# Substitutions in a minibinder against a bacterial DUF3127 domain-containing protein

Target sequence: MSNKFETTGTLKAIMDTQQISDRFRKREFALEIADGNYPQMVKFQLVQDKCELLDTFKVGDELKVHFNLKGREYTRRDTGATDYFTNIEAWRLEAAGNGAAAGDGMNQDFGPGPDDYDQRGPADDDPPF

Starting minibinder: SKLEKVIEKYGANFFTQAIKVLKKARKEGKFKTKEEALKYLKEEFGDSADKDFFEVVYEEIMN

In silico complex, binder last:
């Protein structure tokens, strides 16, 4: 089985690039992923030159994210307990709504329901602060 | 590069944790030589990482 996955969601947070050492940097972002009535806020990481992939996107953009699941088991020295380091490492980002929203005869902005979905905010189902 | 291969093999969070652990150990005076630093990392991470990993971590904090 391949460790190559993809998902779509709304870009909810773009974090600053962290310089971990002179030669290693990483950058995190949060994606809102629809999951029935309870959207999931999931943090992804970009490493090294991939940190720049976010430069072309803004909070609120719909993204398709290609990622690997990375992880390592280790035994904690202080407790002897087994623990796991996990990160969701993105390696490619694509505009997910571009094809749908930019369609020459199709406009996804209106949605299927009444126009009252303007709901007074384009960040309509974003989580509160 | 050896750094890139280590980050790819072990993942960013595990590598970041090892960097943090060794930086803290240096600040606390837990090692003075490379050999002592590698031994410290081996005691902390056991078989979860190999010597190549530990050497890259050491090189990154000593820069």
């Amino acid at each position: 089985m391949s460790n190559k996955f993809e998902t779509t969601g709304t870009l909810k947070a773009i974090m600053d690039t962290q310089q971990i050492s002179d030669r290693f940097r990483k950058r995190e972002f949060a994606l809102e992923i629809a999951d029935g009535n309870y959207p999931q806020m999931v943090k992804f990481q970009l490493v090294q030159d991939k940190c720049e992939l976010l430069d072309t996107f803004k909070v609120g953009d719909e993204l398709k994210v290609h990622f690997n699941l990375k992880g390592r088991e280790y035994t904690r020295r202080d407790t002897g307990a087994t623990d796991y380091f996990t990160n969701i490492e993105a390696w490619r980002l694509e505009a997910a709504g571009n094809g749908a929203a930019a369609g020459d005869g199709m406009n996804q902005d209106f949605g299927p329901g009444p126009d009252d979905y303007d709901q007074r905010g384009p960040a309509d189902d974003d989580p509160p602060f | 590069s050896k750094l890139e291969k280590v980050i790819e093999k072990y993942g960013a969070n595990f590598f970041t944790q090892a960097i943090k652990v060794l930086k803290k150990a240096r600040k606390e005076g837990k090692f003075k030589t490379k050999e002592e630093a590698l031994k410290y990392l081996k005691e902390e991470f056991g078989d979860s990482a190999d010597k190549d990993f530990f050497e890259v971590v050491y090189e990154e904090i000593m820069n």

Every structure and outcome here comes from prediction, and no affinity has been measured.

## Trial 1

Is the interaction with the target likely to be reinforced by methionine in place of the binder's Phe14, leucine in place of Phe15 and phenylalanine in place of Gln17?

Yes, it is predicted to be greatly reinforced, and this variant becomes the current lead. All three sit in helix 2. Met14 keeps the old ring's contacts with target Arg72 and Phe85 but gives up Tyr74, and Leu15 still rests on target Phe24. Phe17 meets target Phe85, as the glutamine did, and adds Pro127. A ring may suit this nonpolar patch better than an amide, though the credit is shared.

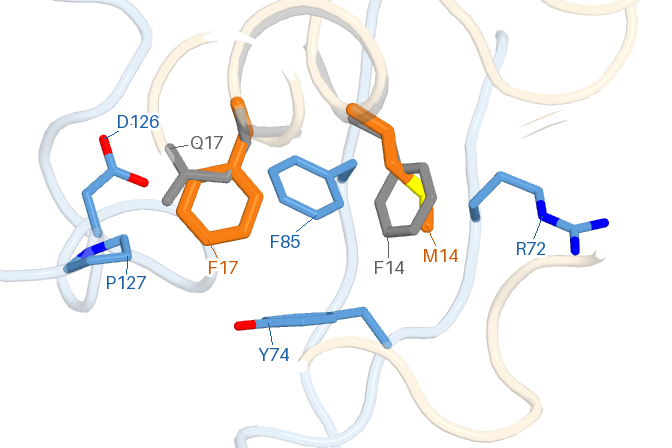
Phe17 and Met14 near target Arg72, Tyr74, Phe85 and Pro127, with the old binder overlaid on the new pose; old side chains are gray, new ones orange and target residues blue. These views use one predicted model apiece and draw its polar contacts as dashes; some don't hold up in repeat predictions, and the text doesn't count them.

## Trial 2

Are leucine in place of Glu4, glutamine in place of Ile7 and serine in place of Lys24 expected to make a better binder?

No, a worse one by prediction. In helix 1, Leu4 cannot form the glutamate's hydrogen bond to target Gln48, and Gln7 trades target Phe24 and Gln48 for Val47. Ser24 loses the lysine's contact with target Phe129. A polar amide probably covers Phe24 less well than isoleucine.

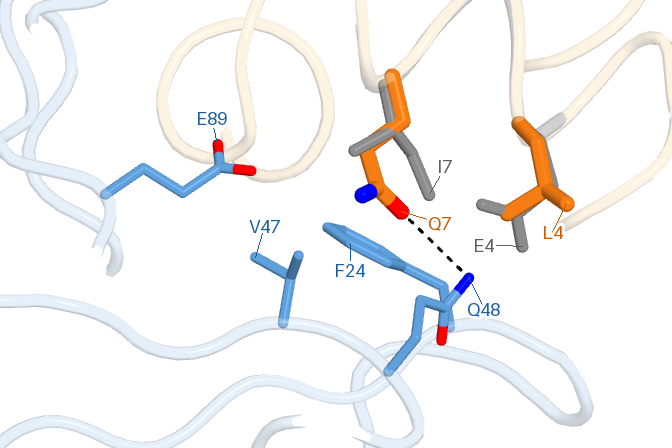
Gln7 and Leu4 with target Phe24, Val47 and Gln48.

## Trial 3

True or false: alanine in place of Leu3 and isoleucine in place of Met14 weaken predicted binding.

True, the computed binding is far weaker. Leu3 lies against target Arg23 in the current lead, and Met14 against target Arg72 and Phe85. The variant has no reliable pose, so its contacts are unknown. Isoleucine, which branches near the backbone, may fit poorly where methionine and phenylalanine both fit.

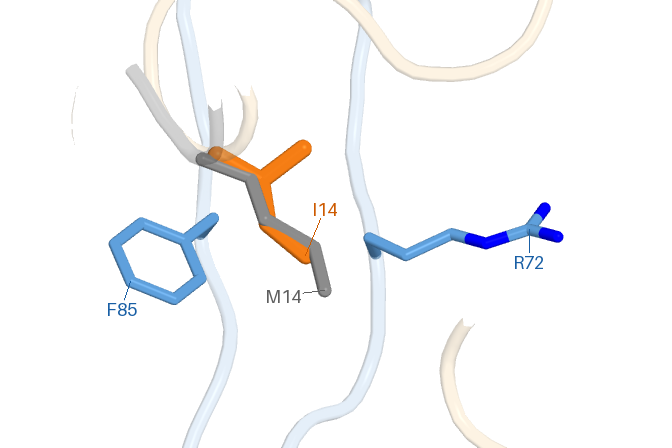
Isoleucine in place of Met14, with target Arg72 and Phe85.

## Trial 4

Are leucine in place of Lys20, glutamate in place of Phe45 and alanine in place of Glu60 deleterious to predicted binding?

Yes, they are modelled as deleterious. Leu20 loses a salt bridge to target Asp118, and Glu45 in helix 3 only grazes target Tyr74, where the phenylalanine sat firmly. In helix 4, Ala60 gives up a hydrogen bond to target Ser21 and a salt bridge to target Arg23. Any of these losses could matter.

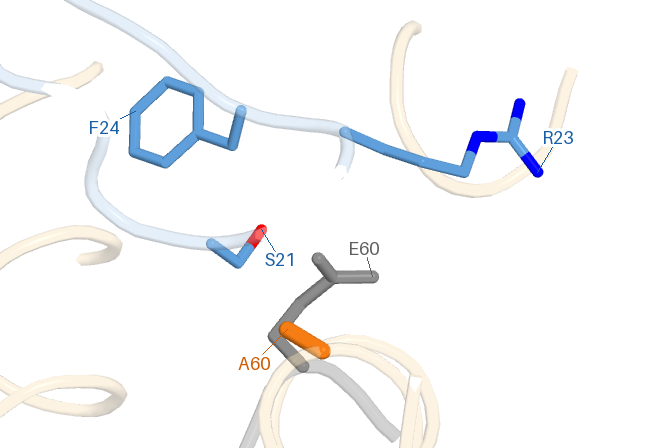
Alanine in place of Glu60, with target Ser21, Arg23 and Phe24.

## Trial 5

Is a variant with threonine in place of Leu3 and tyrosine in place of both Thr16 and Lys24 predicted to bind more tightly, and so worth synthesizing?

No, it is expected to bind far worse. Thr3 still touches target Arg23, while Tyr16 keeps target Ile20 and adds Phe24 and Tyr117. Tyr24 loses target Phe129, and the binder's Lys23 loses its hydrogen bond to the backbone of target Ile20. The ring at 16 may crowd this site, but the contacts leave the size of the drop unexplained.

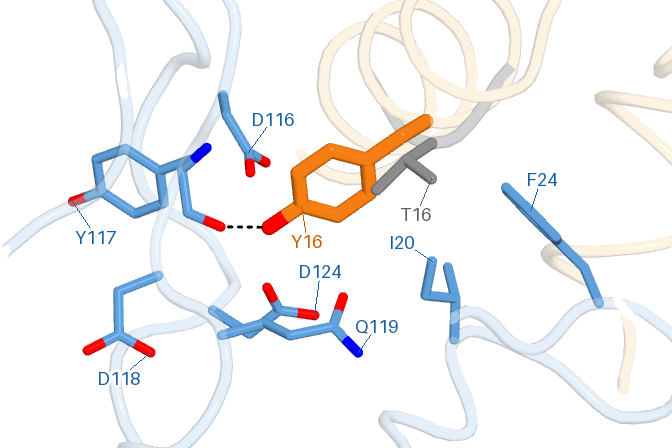
Tyrosine in place of Thr16, with target Ile20, Phe24 and Tyr117.

## Trial 6

How do alanine in place of Leu3 and isoleucine in place of Glu60 affect modelled binding?

Unfavourably: predicted binding suffers. Ala3 hardly reaches target Arg23. Ile60 lies against target Ser21 and Phe24 but can form neither of the glutamate's polar bonds. A pose survives with Ala3 here, which suggests that Ile14 contributed to the collapse in trial 3.

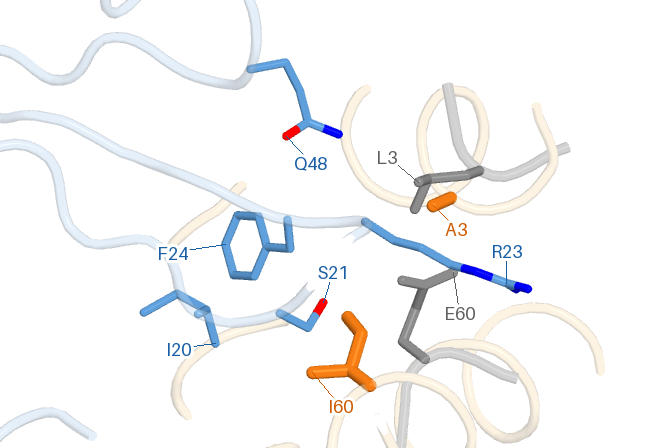
Ile60 and Ala3 with target Ser21, Arg23 and Phe24.

## Trial 7

Are lysine in place of Leu3, glutamate in place of Lys20 and methionine in place of Val21 likely to reinforce the interaction?

No, it is predicted to be badly undermined. Lys3 hydrogen-bonds to the backbone of target Arg23 but brings a positive charge close to that arginine's own. Glu20 forfeits the salt bridge to target Asp118, and Met21 loses the valine's faint contact with target Phe129. Mismatched charges are a plausible cause.

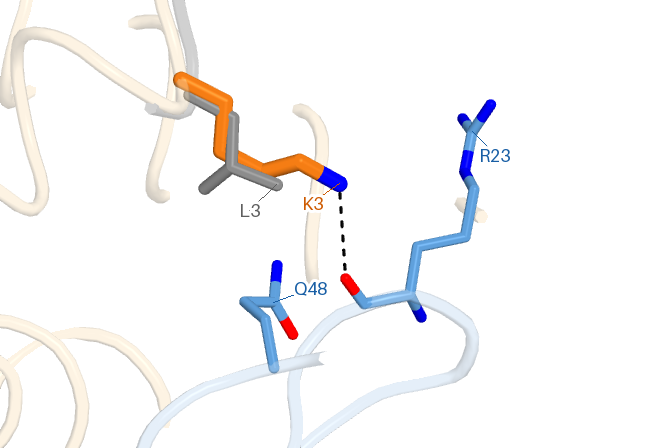
Lysine in place of Leu3, with target Arg23 and Gln48 and the old binder overlaid on the new pose.

## Trial 8

Is arginine in place of both Lys23 and Gly46 expected to make a better binder?

Yes, according to the prediction, and both substitutions enter the current lead. The binder's Arg23, in helix 2, keeps the lysine's hydrogen bond to the backbone of target Ile20. Loop position 46 has no lasting target contact before or after. The contacts do not explain this gain.

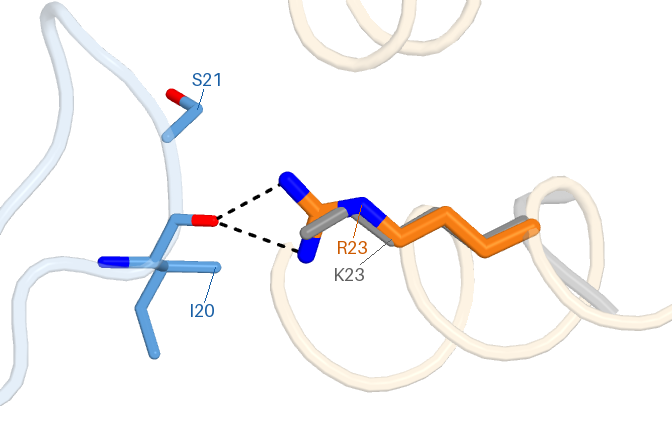
Arginine in place of Lys23, with target Ile20 and Ser21.

## Trial 9

True or false: alanine in place of Glu4 and lysine in place of Glu60 are modelled to make a weaker binder.

True, it is predicted to be far weaker, with no dependable pose. The glutamates had bonded to target Gln48, Ser21 and Arg23. Lysine at 60 would probably turn the attraction to that arginine into repulsion.

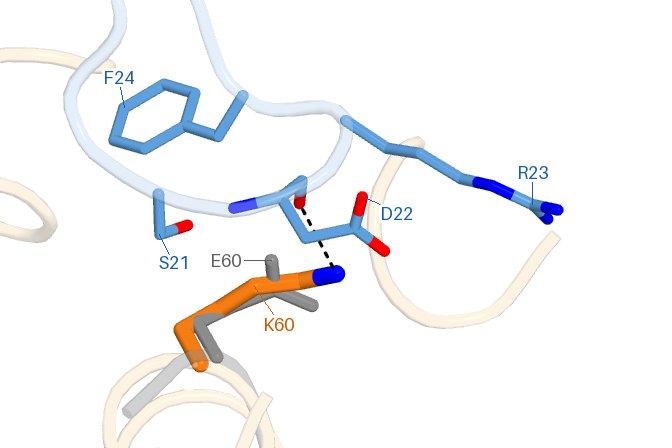
Lysine in place of Glu60, with target Ser21, Asp22 and Arg23.

## Trial 10

Is computed binding harmed by tyrosine in place of both Glu4 and Ile7, with glutamate in place of Lys9?

Yes, the modelled effect is deleterious. Tyr7 keeps target Phe24 and Gln48 and adds Val47, while Glu9 turns a glancing contact with target Arg72 into a salt bridge. However, Tyr4 loses the hydrogen bond to target Gln48, and the binder's Ile19 comes off target Phe24. These losses may outweigh the additions.

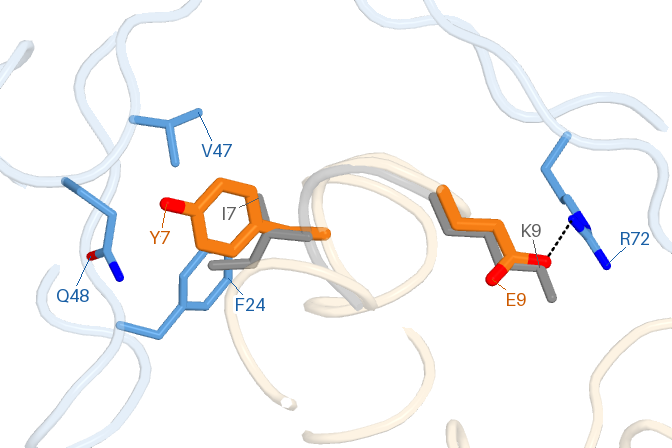
Tyr7 and Glu9 with target Phe24, Val47, Gln48 and Arg72.

## Trial 11

Is a variant with valine in place of Ile7 and proline in place of Leu15 worth making if the goal is higher predicted affinity?

No, it is predicted to bind worse. Both still touch target Phe24, with Val7 exchanging target Gln48 for Val47. Proline lacks a backbone amide hydrogen and may distort helix 2, which would fit the binder's Asn13 losing a hydrogen bond to target Asn87.

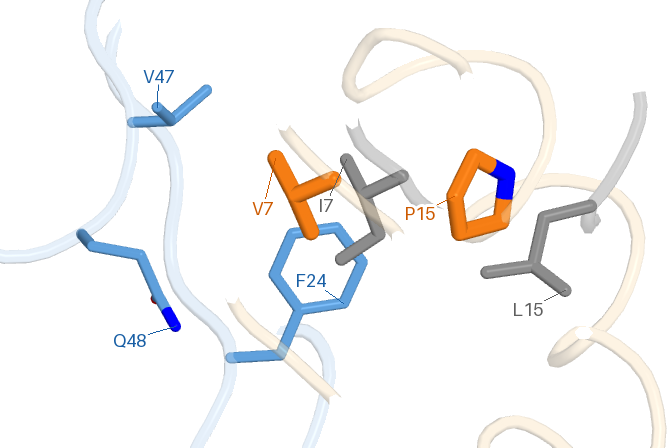
Val7 and Pro15 with target Phe24, Val47 and Gln48.

## Trial 12

What is the effect of glutamate in place of Thr16, arginine in place of Ile19 and aspartate in place of Glu60?

It is very unfavourable for computed binding, and no trustworthy pose emerges. Thr16 and Ile19 had covered target Ile20, with Ile19 also on Phe24, and charged groups are probably costly to bury there. Asp60 keeps the charge that paired with target Arg23, on a shorter side chain.

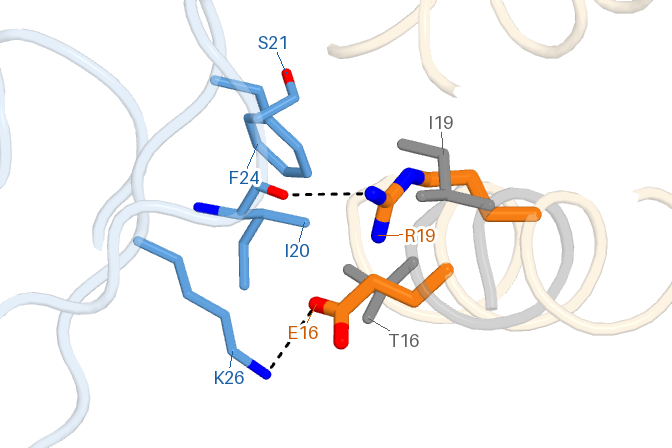
Glu16 and Arg19 with target Ile20, Phe24 and Lys26.

## Trial 13

Is the interaction likely to be reinforced by threonine in place of Ala12, glutamine in place of Glu44 and aspartate in place of Glu60?

No, it is predicted to be severely undermined. Thr12 keeps target Phe24 and adds Val47 and a hydrogen bond to Gln45, yet neighbouring Asn13 loses a bond to target Asn87. Gln44 swaps a hydrogen bond to target Tyr74 for contact with Arg77 and Phe129. Asp60 still bonds to target Ser21 and Arg23, so crowding at 12 or the change at 44 may matter more.

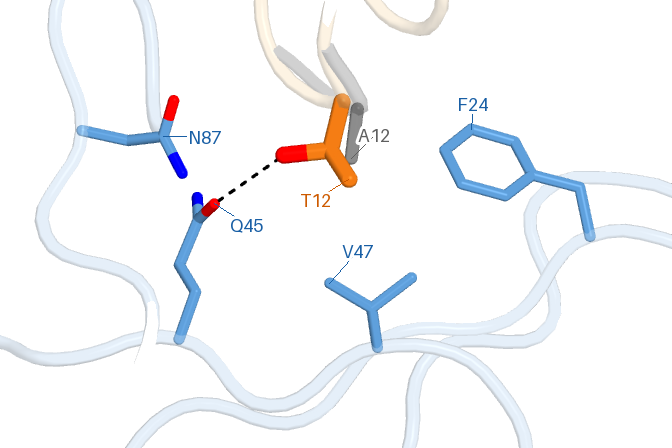
Threonine in place of Ala12, with target Phe24, Gln45, Val47 and Asn87 and the old binder overlaid on the new pose.

## Trial 14

Are leucine in place of Gly11, methionine in place of Ser48 and arginine in place of Asn63 expected to make a better binder?

No, the prediction is for a worse one. All three lie outside the helices. Leu11 presses into the target around Lys70, Arg72 and Asn87, the pose shifts, and the binder's Asn13 loses its hydrogen bonds to target Thr86 and Asn87. There may be little room at 11. Met48 keeps target Tyr74 and adds Arg72 and Phe85, while Arg63 leaves target Asp22 for the like-charged Arg23.

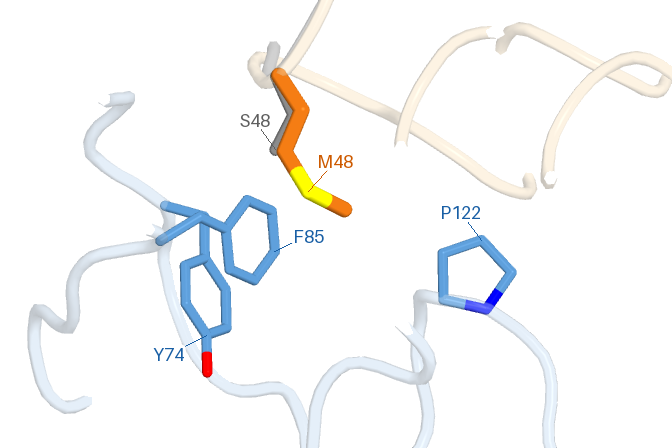
Methionine in place of Ser48, with target Tyr74 and Phe85 and the old binder overlaid on the new pose.

## Trial 15

True or false: isoleucine in place of Thr16, tyrosine in place of Ser48 and glutamine in place of Asn63 are modelled to make a weaker binder.

False, it is predicted to be stronger and becomes the current lead. Ile16, shaped much like threonine but nonpolar, extends from target Ile20 to Phe24 and Lys26. Where serine touched only target Tyr74, Tyr48 lies along Glu73 to Thr75 and hydrogen-bonds to Thr75 and, through its backbone, Arg72. Gln63 stays on target Asp22, and the binder's Arg46 now bonds to the Thr75 backbone. The broader coverage from 16 and 48 plausibly explains the gain.

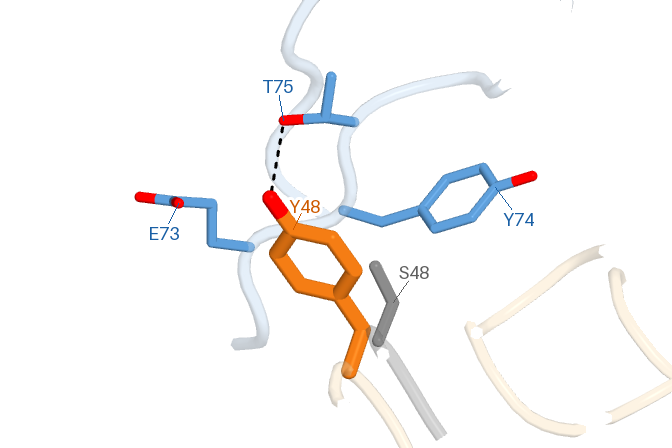
Tyrosine in place of Ser48, with target Glu73, Tyr74 and Thr75.

## Trial 16

Are tryptophan in place of Tyr10, threonine in place of Glu44 and arginine in place of Gln63 deleterious?

Yes, they are expected to be highly deleterious, and no convincing pose remains. The old residues met target Arg72, Tyr74 and Asp22, respectively. Tryptophan may be too bulky, threonine too short to bond to Tyr74, or arginine repelled by target Arg23.

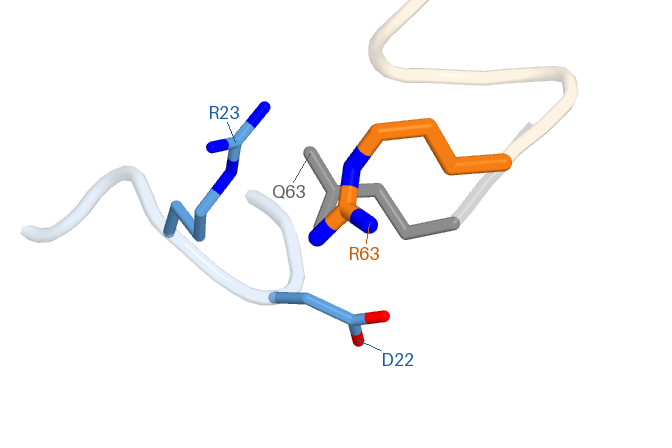
Arginine in place of Gln63, with target Asp22 and Arg23.

## What does this target want from a binder?

The best design comes from trial 15 and also carries the substitutions of trials 1 and 8. It has a confidently modelled interface and is predicted to bind far better than the starting design.

Final sequence: SKLEKVIEKYGANMLIFAIKVLRKARKEGKFKTKEEALKYLKEEFRDYADKDFFEVVYEEIMQ

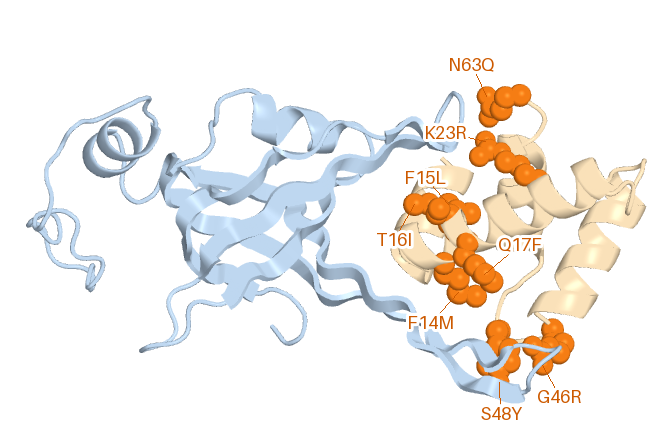
The final complex, with the target pale blue, the binder pale orange and side chains that differ from the start as orange spheres.

The predictions favour nonpolar cover for two patches on the target's strands. The binder's Ile7, Ala12, Leu15, Ile16 and Ile19 surround target Phe24, with Ile16 also on Ile20. Its Tyr10, Met14, Phe17, Phe45 and Tyr48 spread over target Arg72, Tyr74 and Phe85. Between these patches, the predictions favour keeping positions 11 and 12 small, so that Asn13 can bond to target Gln45, Thr86 and Asn87.

Around the edge, the favoured design has glutamates at 4, 44 and 60, bonding respectively to target Gln48, Tyr74, and Ser21 with Arg23. It keeps Leu3 against target Arg23 and has arginines at 23 and 46 that bond to the target's backbone.

The predictions argue against positive charge at 3, 60 or 63 near target Arg23, charged residues at 16 and 19, isoleucine at 14 and proline at 15. Extra contacts alone do not ensure better predicted binding. Since every trial combines substitutions, these preferences for single positions remain inferences.